The starting design was an 86-residue, mostly helical minibinder that lay along an exposed strand of its target, with helices resting on either side. The target was a peptidase M14 carboxypeptidase A domain-containing protein from Undibacterium sp. KW1, possibly just one domain of it.

Target sequence: MFDSFKQYIYIQISPDRLSVKNLKSGECISEVPELAISAPPDQKILGVGAAARSSIVGKTGAVVLNPFAHPRSLVSDFTVAQQLIKAFVKRVKSSSAMAMSPIIIFHPLGNPDGGFTR

Starting binder: QSAAERLANEAFPFGDDNERIIPLPVNYAAFRRVLRALREGRREEAERLIRELSRRTGRSEEEVRRELERMASHEELLEEFEEILQ

A model of the two together, with the target as the first chain:
Amino acid sequence: MFDSFKQYIYIQISPDRLSVKNLKSGECISEVPELAISAPPDQKILGVGAAARSSIVGKTGAVVLNPFAHPRSLVSDFTVAQQLIKAFVKRVKSSSAMAMSPIIIFHPLGNPDGGFTR
Amino acid sequence: QSAAERLANEAFPFGDDNERIIPLPVNYAAFRRVLRALREGRREEAERLIRELSRRTGRSEEEVRRELERMASHEELLEEFEEILQ
Repeated sequence: MFDSFKQYIYIQISPDRLSVKNLKSGECISEVPELAISAPPDQKILGVGAAARSSIVGKTGAVVLNPFAHPRSLVSDFTVAQQLIKAFVKRVKSSSAMAMSPIIIFHPLGNPDGGFTR
Repeated sequence: QSAAERLANEAFPFGDDNERIIPLPVNYAAFRRVLRALREGRREEAERLIRELSRRTGRSEEEVRRELERMASHEELLEEFEEILQ
């Protein structure tokens, strides 16, 4: 049992805010839930959160996506959501000498389109 | 399975054997009030709150009770971080 070695990550999601907090360290990131991606076919993440919009300046075909503002396609929205959440978690997750996965408390806020709360 | 559970499972679909995901409902504060009433033996209050929550969310009382049971399985952890989790 290595509970003292576990990390606890609290994630709050809304259409205009993604907040991720490491409950052990107290580190918190709270930014707009935007992911900037370069043009196809070899798409790459250019920026996340507050940096997303500035990261595409001058980059032909790059786009900024918000998976919680327009939930019209479950697969497409969840792919962007996965990448965005992973990036935010990585920014607050301390390195682990034990290679243990964190415990994630996942809390959507508000009533997102597409019946999240139903 | 609630929409919060579906999103959490799909956002973290990878097989890290030690990963634990605890999805909370959108109206977690209301669910927490029910759990507190049950824990403190206030069953009539808890039953009233369950009916109220069912009406507000459009979920059946059975679905609300199922969610309460799931949250109760994590109660020790949720109480530990109560001040932070809303």

The binder's Arg20, Ile22 and Leu24 made backbone hydrogen bonds with the target's Ile104 and Phe106. On one side, its first helix and the following loop covered the target's Phe78, Ile85 and Phe106. On the other, its fourth helix met the target's Tyr8, Tyr10 and Leu23. All structures and outcomes here were computed, not measured, and real binding may differ.

The first variant, A8L with F81Y, came out level with the start in the prediction. In the binder's first helix, Leu8 reached beyond the target's Phe106 to Ile85 and Ile104, while in the fourth helix, Tyr81 kept the target's Leu23 but lost Tyr8. Gains and losses may have cancelled, and the start remained the running best.

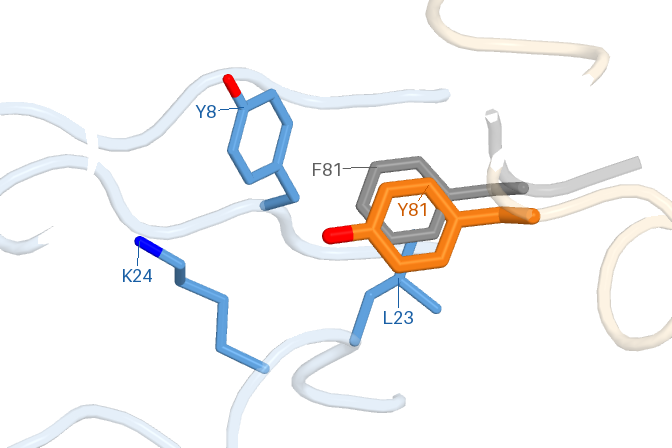
F81Y near the target's Tyr8, Leu23 and Lys24, with the old side chain gray, the new one orange and target residues blue. Here and below, any dashes link polar atoms that lie close in one sampled model; only those that persist from model to model count as bonds in the text.

L24F with L77I was predicted to impair binding severely and was dropped. The binder's Leu24 had rested against the target's Ile105 and His107, and its Leu77 against Tyr8. The variant could not be placed reliably, so crowding of the paired strand by the larger ring is only a guess.

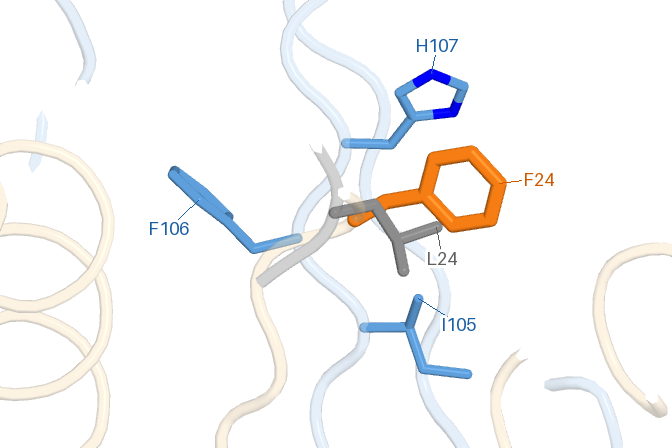
L24F with the target's Ile105, Phe106 and His107.

Combining A8R, E19Q, R20K and F81Y left predicted binding about unchanged, and none was kept. The binder's Gln19 gained a hydrogen bond to the backbone of the target's Pro102, Arg8 still touched the target's Phe106, and Tyr81 again lost the target's Tyr8. Binder Lys20 preserved the strand pairing, as one might expect for a bond made by the main chain.

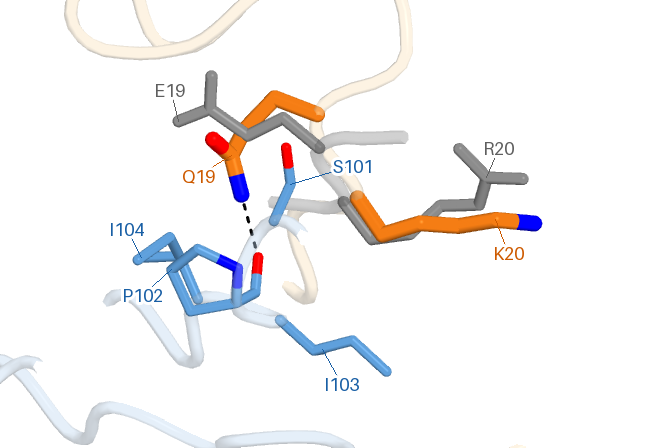
R20K and E19Q beside the target's Ser101, Pro102, Ile103 and Ile104.

D16F with F81G came out far behind in the prediction and was discarded. No dependable binding mode emerged. The binder's loop residue Asp16 had made no lasting contact, whereas its Phe81 had covered the target's Tyr8 and Leu23. Glycine removes that ring and tends to destabilize helices, making it the likelier cause, though it was not tested alone.

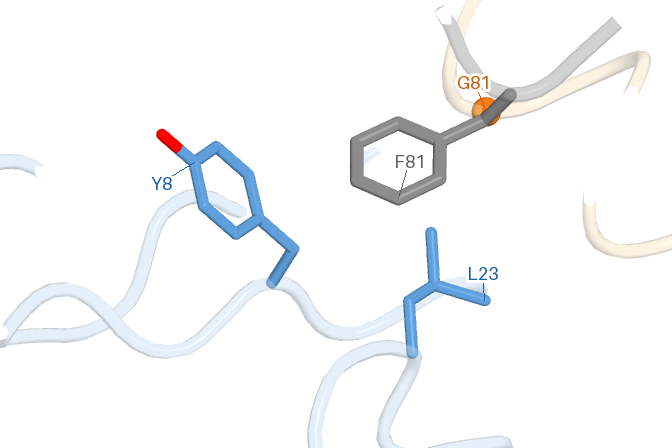
F81G, laid onto the earlier design's pose, with the target's Tyr8 and Leu23.

The variant carrying N18S and Y28M was predicted to bind more weakly, so the start stayed in place. The binder's loop lost a marginal touch on the target's Lys6, and Met28 in the second helix met the target's His107 as tyrosine had. These small differences did not explain the decline.

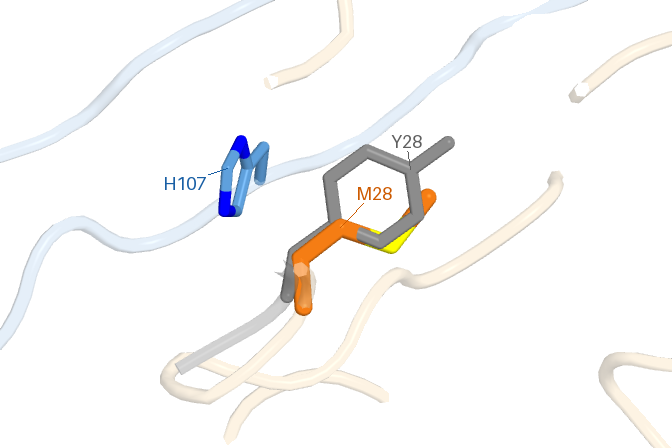
Y28M next to the target's His107.

E10F with V26A made no clear difference to predicted binding and was not adopted. In the loop after the binder's first helix, Phe10 spread from the target's Phe78 to Thr79 and Gln82. The smaller Ala26, however, gave up most of valine's packing on the target's Pro108, Gly110 and Thr117, perhaps offsetting that gain.

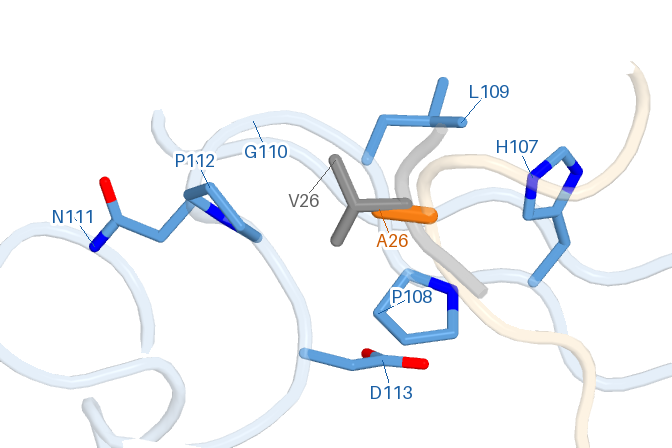
V26A beside the target's stretch from His107 to Asp113.

R6K with D16E also finished even in the prediction and was left behind. Both substitutions conserved charge. The binder's Lys6 picked up a contact with the target's Phe78, while its Glu16 remained unengaged.

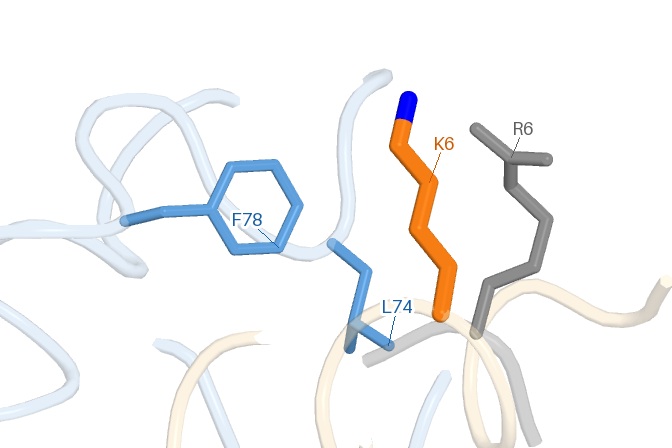
R6K near the target's Leu74 and Phe78.

Together, A3I, P13V, F14L and V26A were predicted to improve binding, and this variant became the running best. Where Ala3 in the first helix had made no stable contact, Ile3 nestled against the target's Phe68, Ser73, Asp77 and Phe78. Binder Leu14 added the target's Ile85 and Ile104 to its existing Lys86 contact, and the backbones of Val13 and Ala26 hydrogen-bonded to the target's Gln82 and His107, respectively. Better burial of nonpolar surface is a plausible reason, but the binder also shifted position, and no single substitution can take the credit.

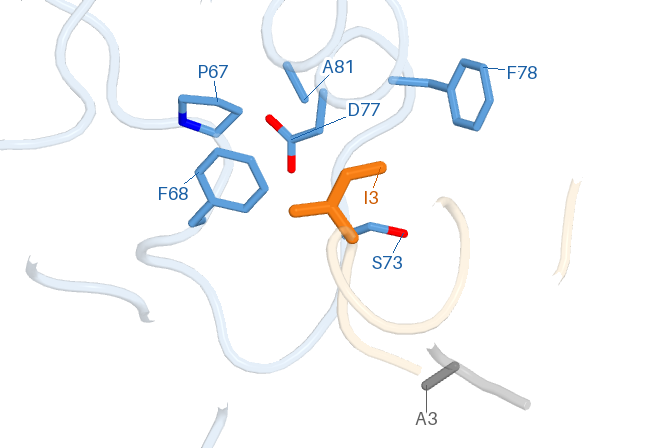
A3I, with the old binder laid onto the new pose, among the target's Phe68, Ser73, Asp77 and Phe78.

On that background, L24V with L85I came out behind in the prediction and was rejected. Binder Val24 kept leucine's partners, while position 85 in the fourth helix traded the target's Leu23 for Ile105. Other binder residues lost packing on the target's Ile103, Ile104 and Ile105, suggesting that these beta-branched replacements seated the strand less well.

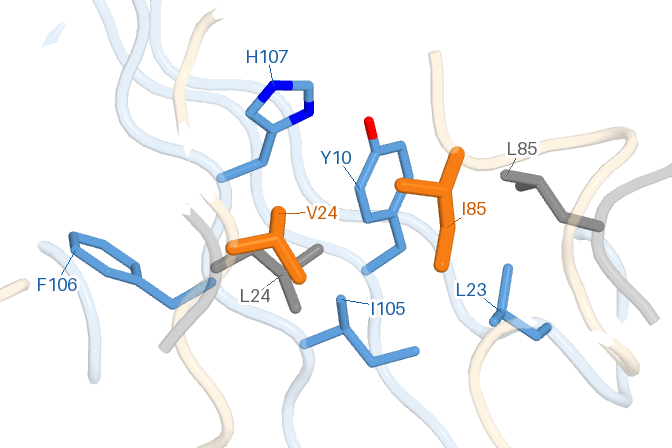
L24V and L85I with the target's Tyr10, Leu23, Ile105, Phe106 and His107.

N18G with L77Y was predicted to bind more tightly and took over as the running best. Binder Tyr77 kept the target's Ile103 but let go of Tyr8, and Gly18 only grazed the target's Ser101. Nearby, the binder's Asp17 and Arg20 gained hydrogen bonds through their backbones to the target's Ser101 and Pro102. Glycine's flexibility may have let the loop extend the strand pairing, although the tyrosine could also have contributed.

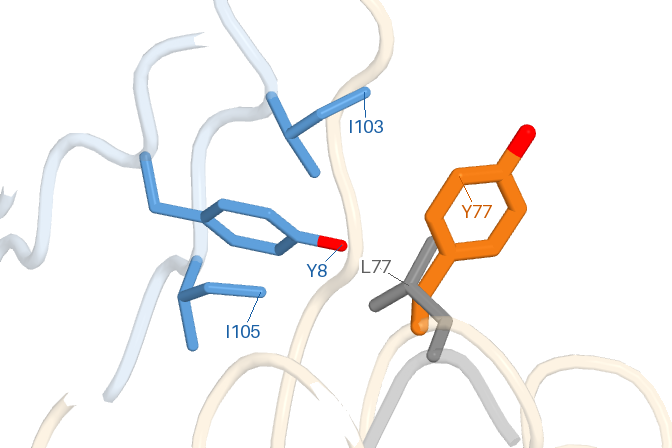
L77Y near the target's Tyr8, Ile103 and Ile105.

Predicted binding held steady with E10N and I84L, which were not carried forward. Binder Asn10 still lay on the target's Phe78, and Leu84 in the fourth helix still covered the target's Tyr8 and Leu23. A new salt bridge from binder Asp16 to target Lys93 brought no evident net benefit.

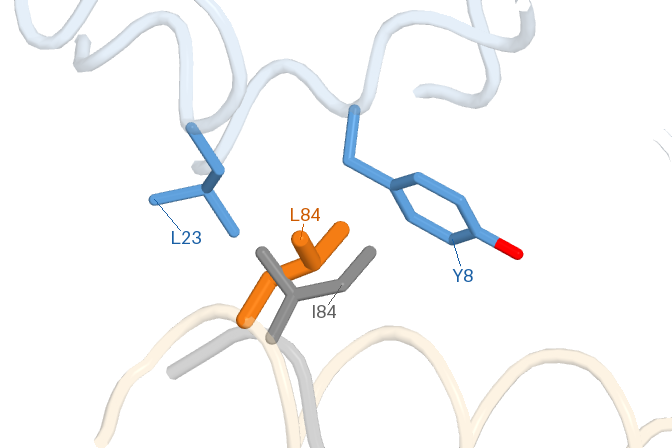
I84L against the target's Tyr8 and Leu23.

The set L14H, E19K, R20Y and I21L was predicted to impair binding and was set aside. The more polar His14 lost the target's Ile85 and Ile104, and the charge reversal at binder position 19 removed a salt bridge with the target's Lys93. Binder Tyr20 lost the backbone bond to the target's Pro102, while Leu21 added a contact with Phe106. Any of the losses could have mattered.

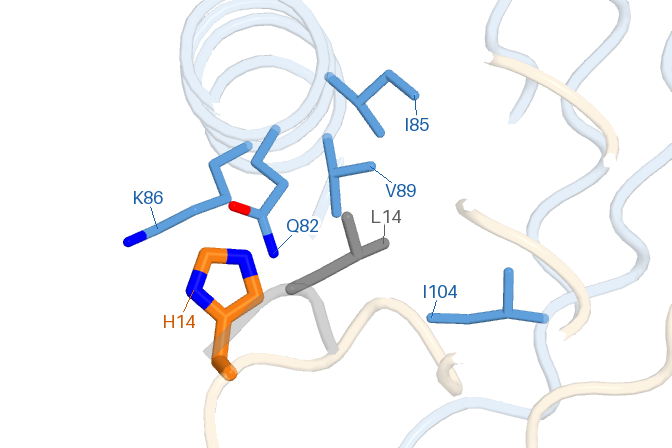
L14H with the target's Gln82, Ile85, Lys86, Val89 and Ile104.

I22V with I84L tied with the running best in the prediction and did not replace it. Valine, also a good strand former, kept the binder's backbone bonds to the target's Ile104 and Phe106 and its packing on Ile105. Binder Leu84 held its previous partners and added the target's Lys24.

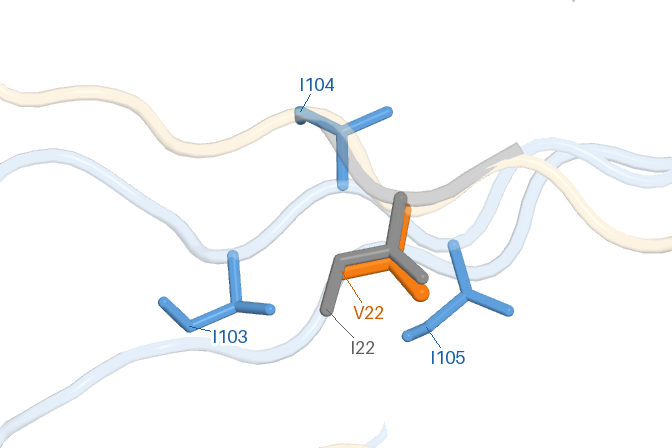
I22V alongside the target's Ile103, Ile104 and Ile105.

Pairing R6F with I22V gave a variant predicted to bind more weakly, and it was dropped. Binder Val22 again kept its contacts, and Phe6 touched the target's Phe78 as arginine had. However, the binder's Gln1, Leu7 and Glu10 lost hold of the target's Ser73, Phe68 and Phe78, respectively. Since I22V had been tolerated in the preceding variant, the new ring may have unsettled the first helix.

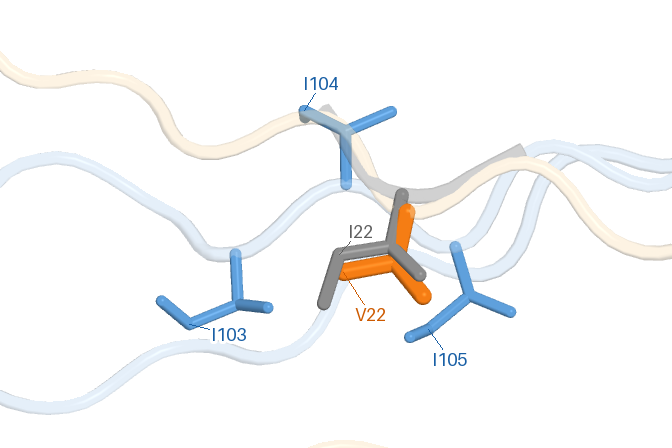
I22V and the target's strand residues Ile103 to Ile105.

A8Y with E10N came out ahead in the prediction and became the running best. Binder Ala8 had touched only the target's Phe106, whereas tyrosine reached across to Pro108, Phe116 and Thr117. Asn10 stayed on the target's Phe78, and binder Val13 and Leu14 took up packing that Phe12 relinquished. E10N had appeared in a level variant, so the tyrosine is the likelier contributor. Leucine and arginine at position 8 had not reached this patch, though they were tried on a different background.

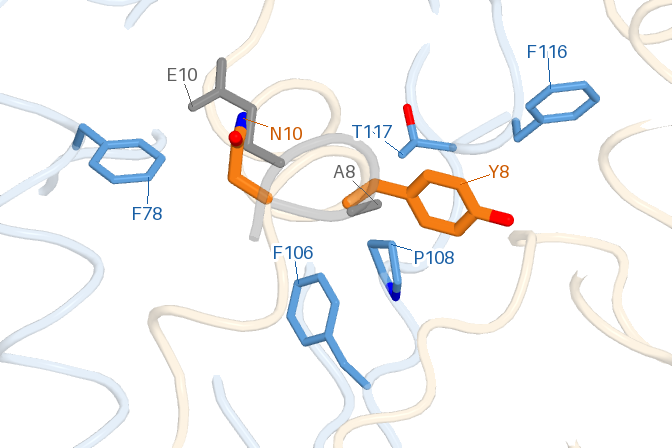
A8Y and E10N with the target's Phe78, Phe106, Pro108, Phe116 and Thr117.

L24M with E80R fell behind in the prediction and was not kept. Binder Met24 retained leucine's contacts, but nearby Ala26 lost its hydrogen bond to the target's His107. In the fourth helix, Arg80 turned an unfavorable approach to the target's Asp3 into a salt bridge, yet gave up glutamate's salt bridge with Lys6 and hydrogen bond with Tyr8. That trade may have been a poor one, though the methionine could equally be responsible.

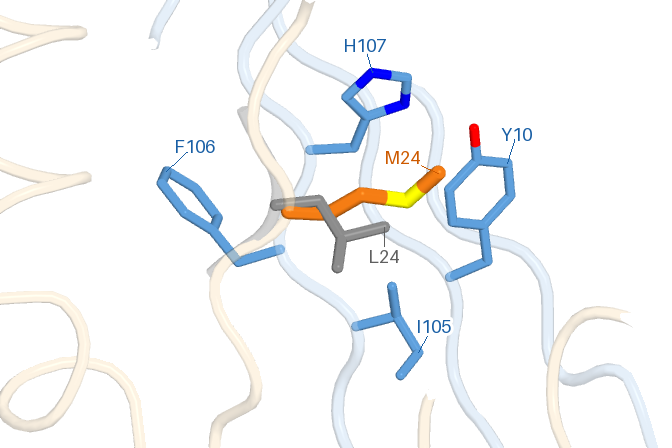
L24M with the target's Tyr10, Ile105, Phe106 and His107.

The best design overall carried A3I, A8Y, E10N, P13V, F14L, N18G, V26A and L77Y. It came out far ahead of the start in the prediction, with a confidently modelled interface.

Final binder: QSIAERLYNNAFVLGDDGERIIPLPANYAAFRRVLRALREGRREEAERLIRELSRRTGRSEEEVRRELERMASHEEYLEEFEEILQ

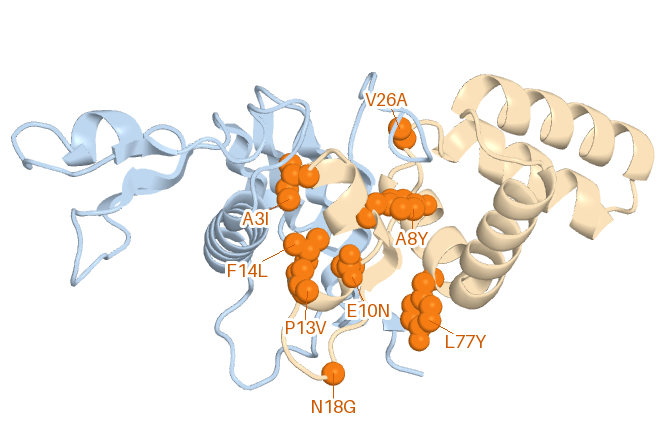
The whole final complex, with the target pale blue, the binder pale orange and side chains that differ from the start as orange spheres.

For this target, the predictions favored a binder whose residues 20 to 24 paired with the exposed strand at Ile104 and Phe106, with isoleucine or valine at binder position 22, leucine at 24 and a flexible glycine at 18 leading in. On one flank, they favored aliphatic side chains at binder positions 3, 7 and 14 over the target's Phe68, Phe78, Ile85 and Phe106, plus a tyrosine at 8 reaching Pro108 and Phe116. On the other, they favored an aromatic at binder position 81 and an aliphatic at 84 over the target's Tyr8 and Leu23. Acidic residues at binder positions 19 and 80 suited the target's Lys93 and Lys6.

The changes to be wary of were replacing binder Leu24, removing the ring at 81, putting histidine at 14 or phenylalanine at 6, and reversing the charge at 19 or 80. Each was tried only alongside other substitutions, so these cautions are inferences from the predictions.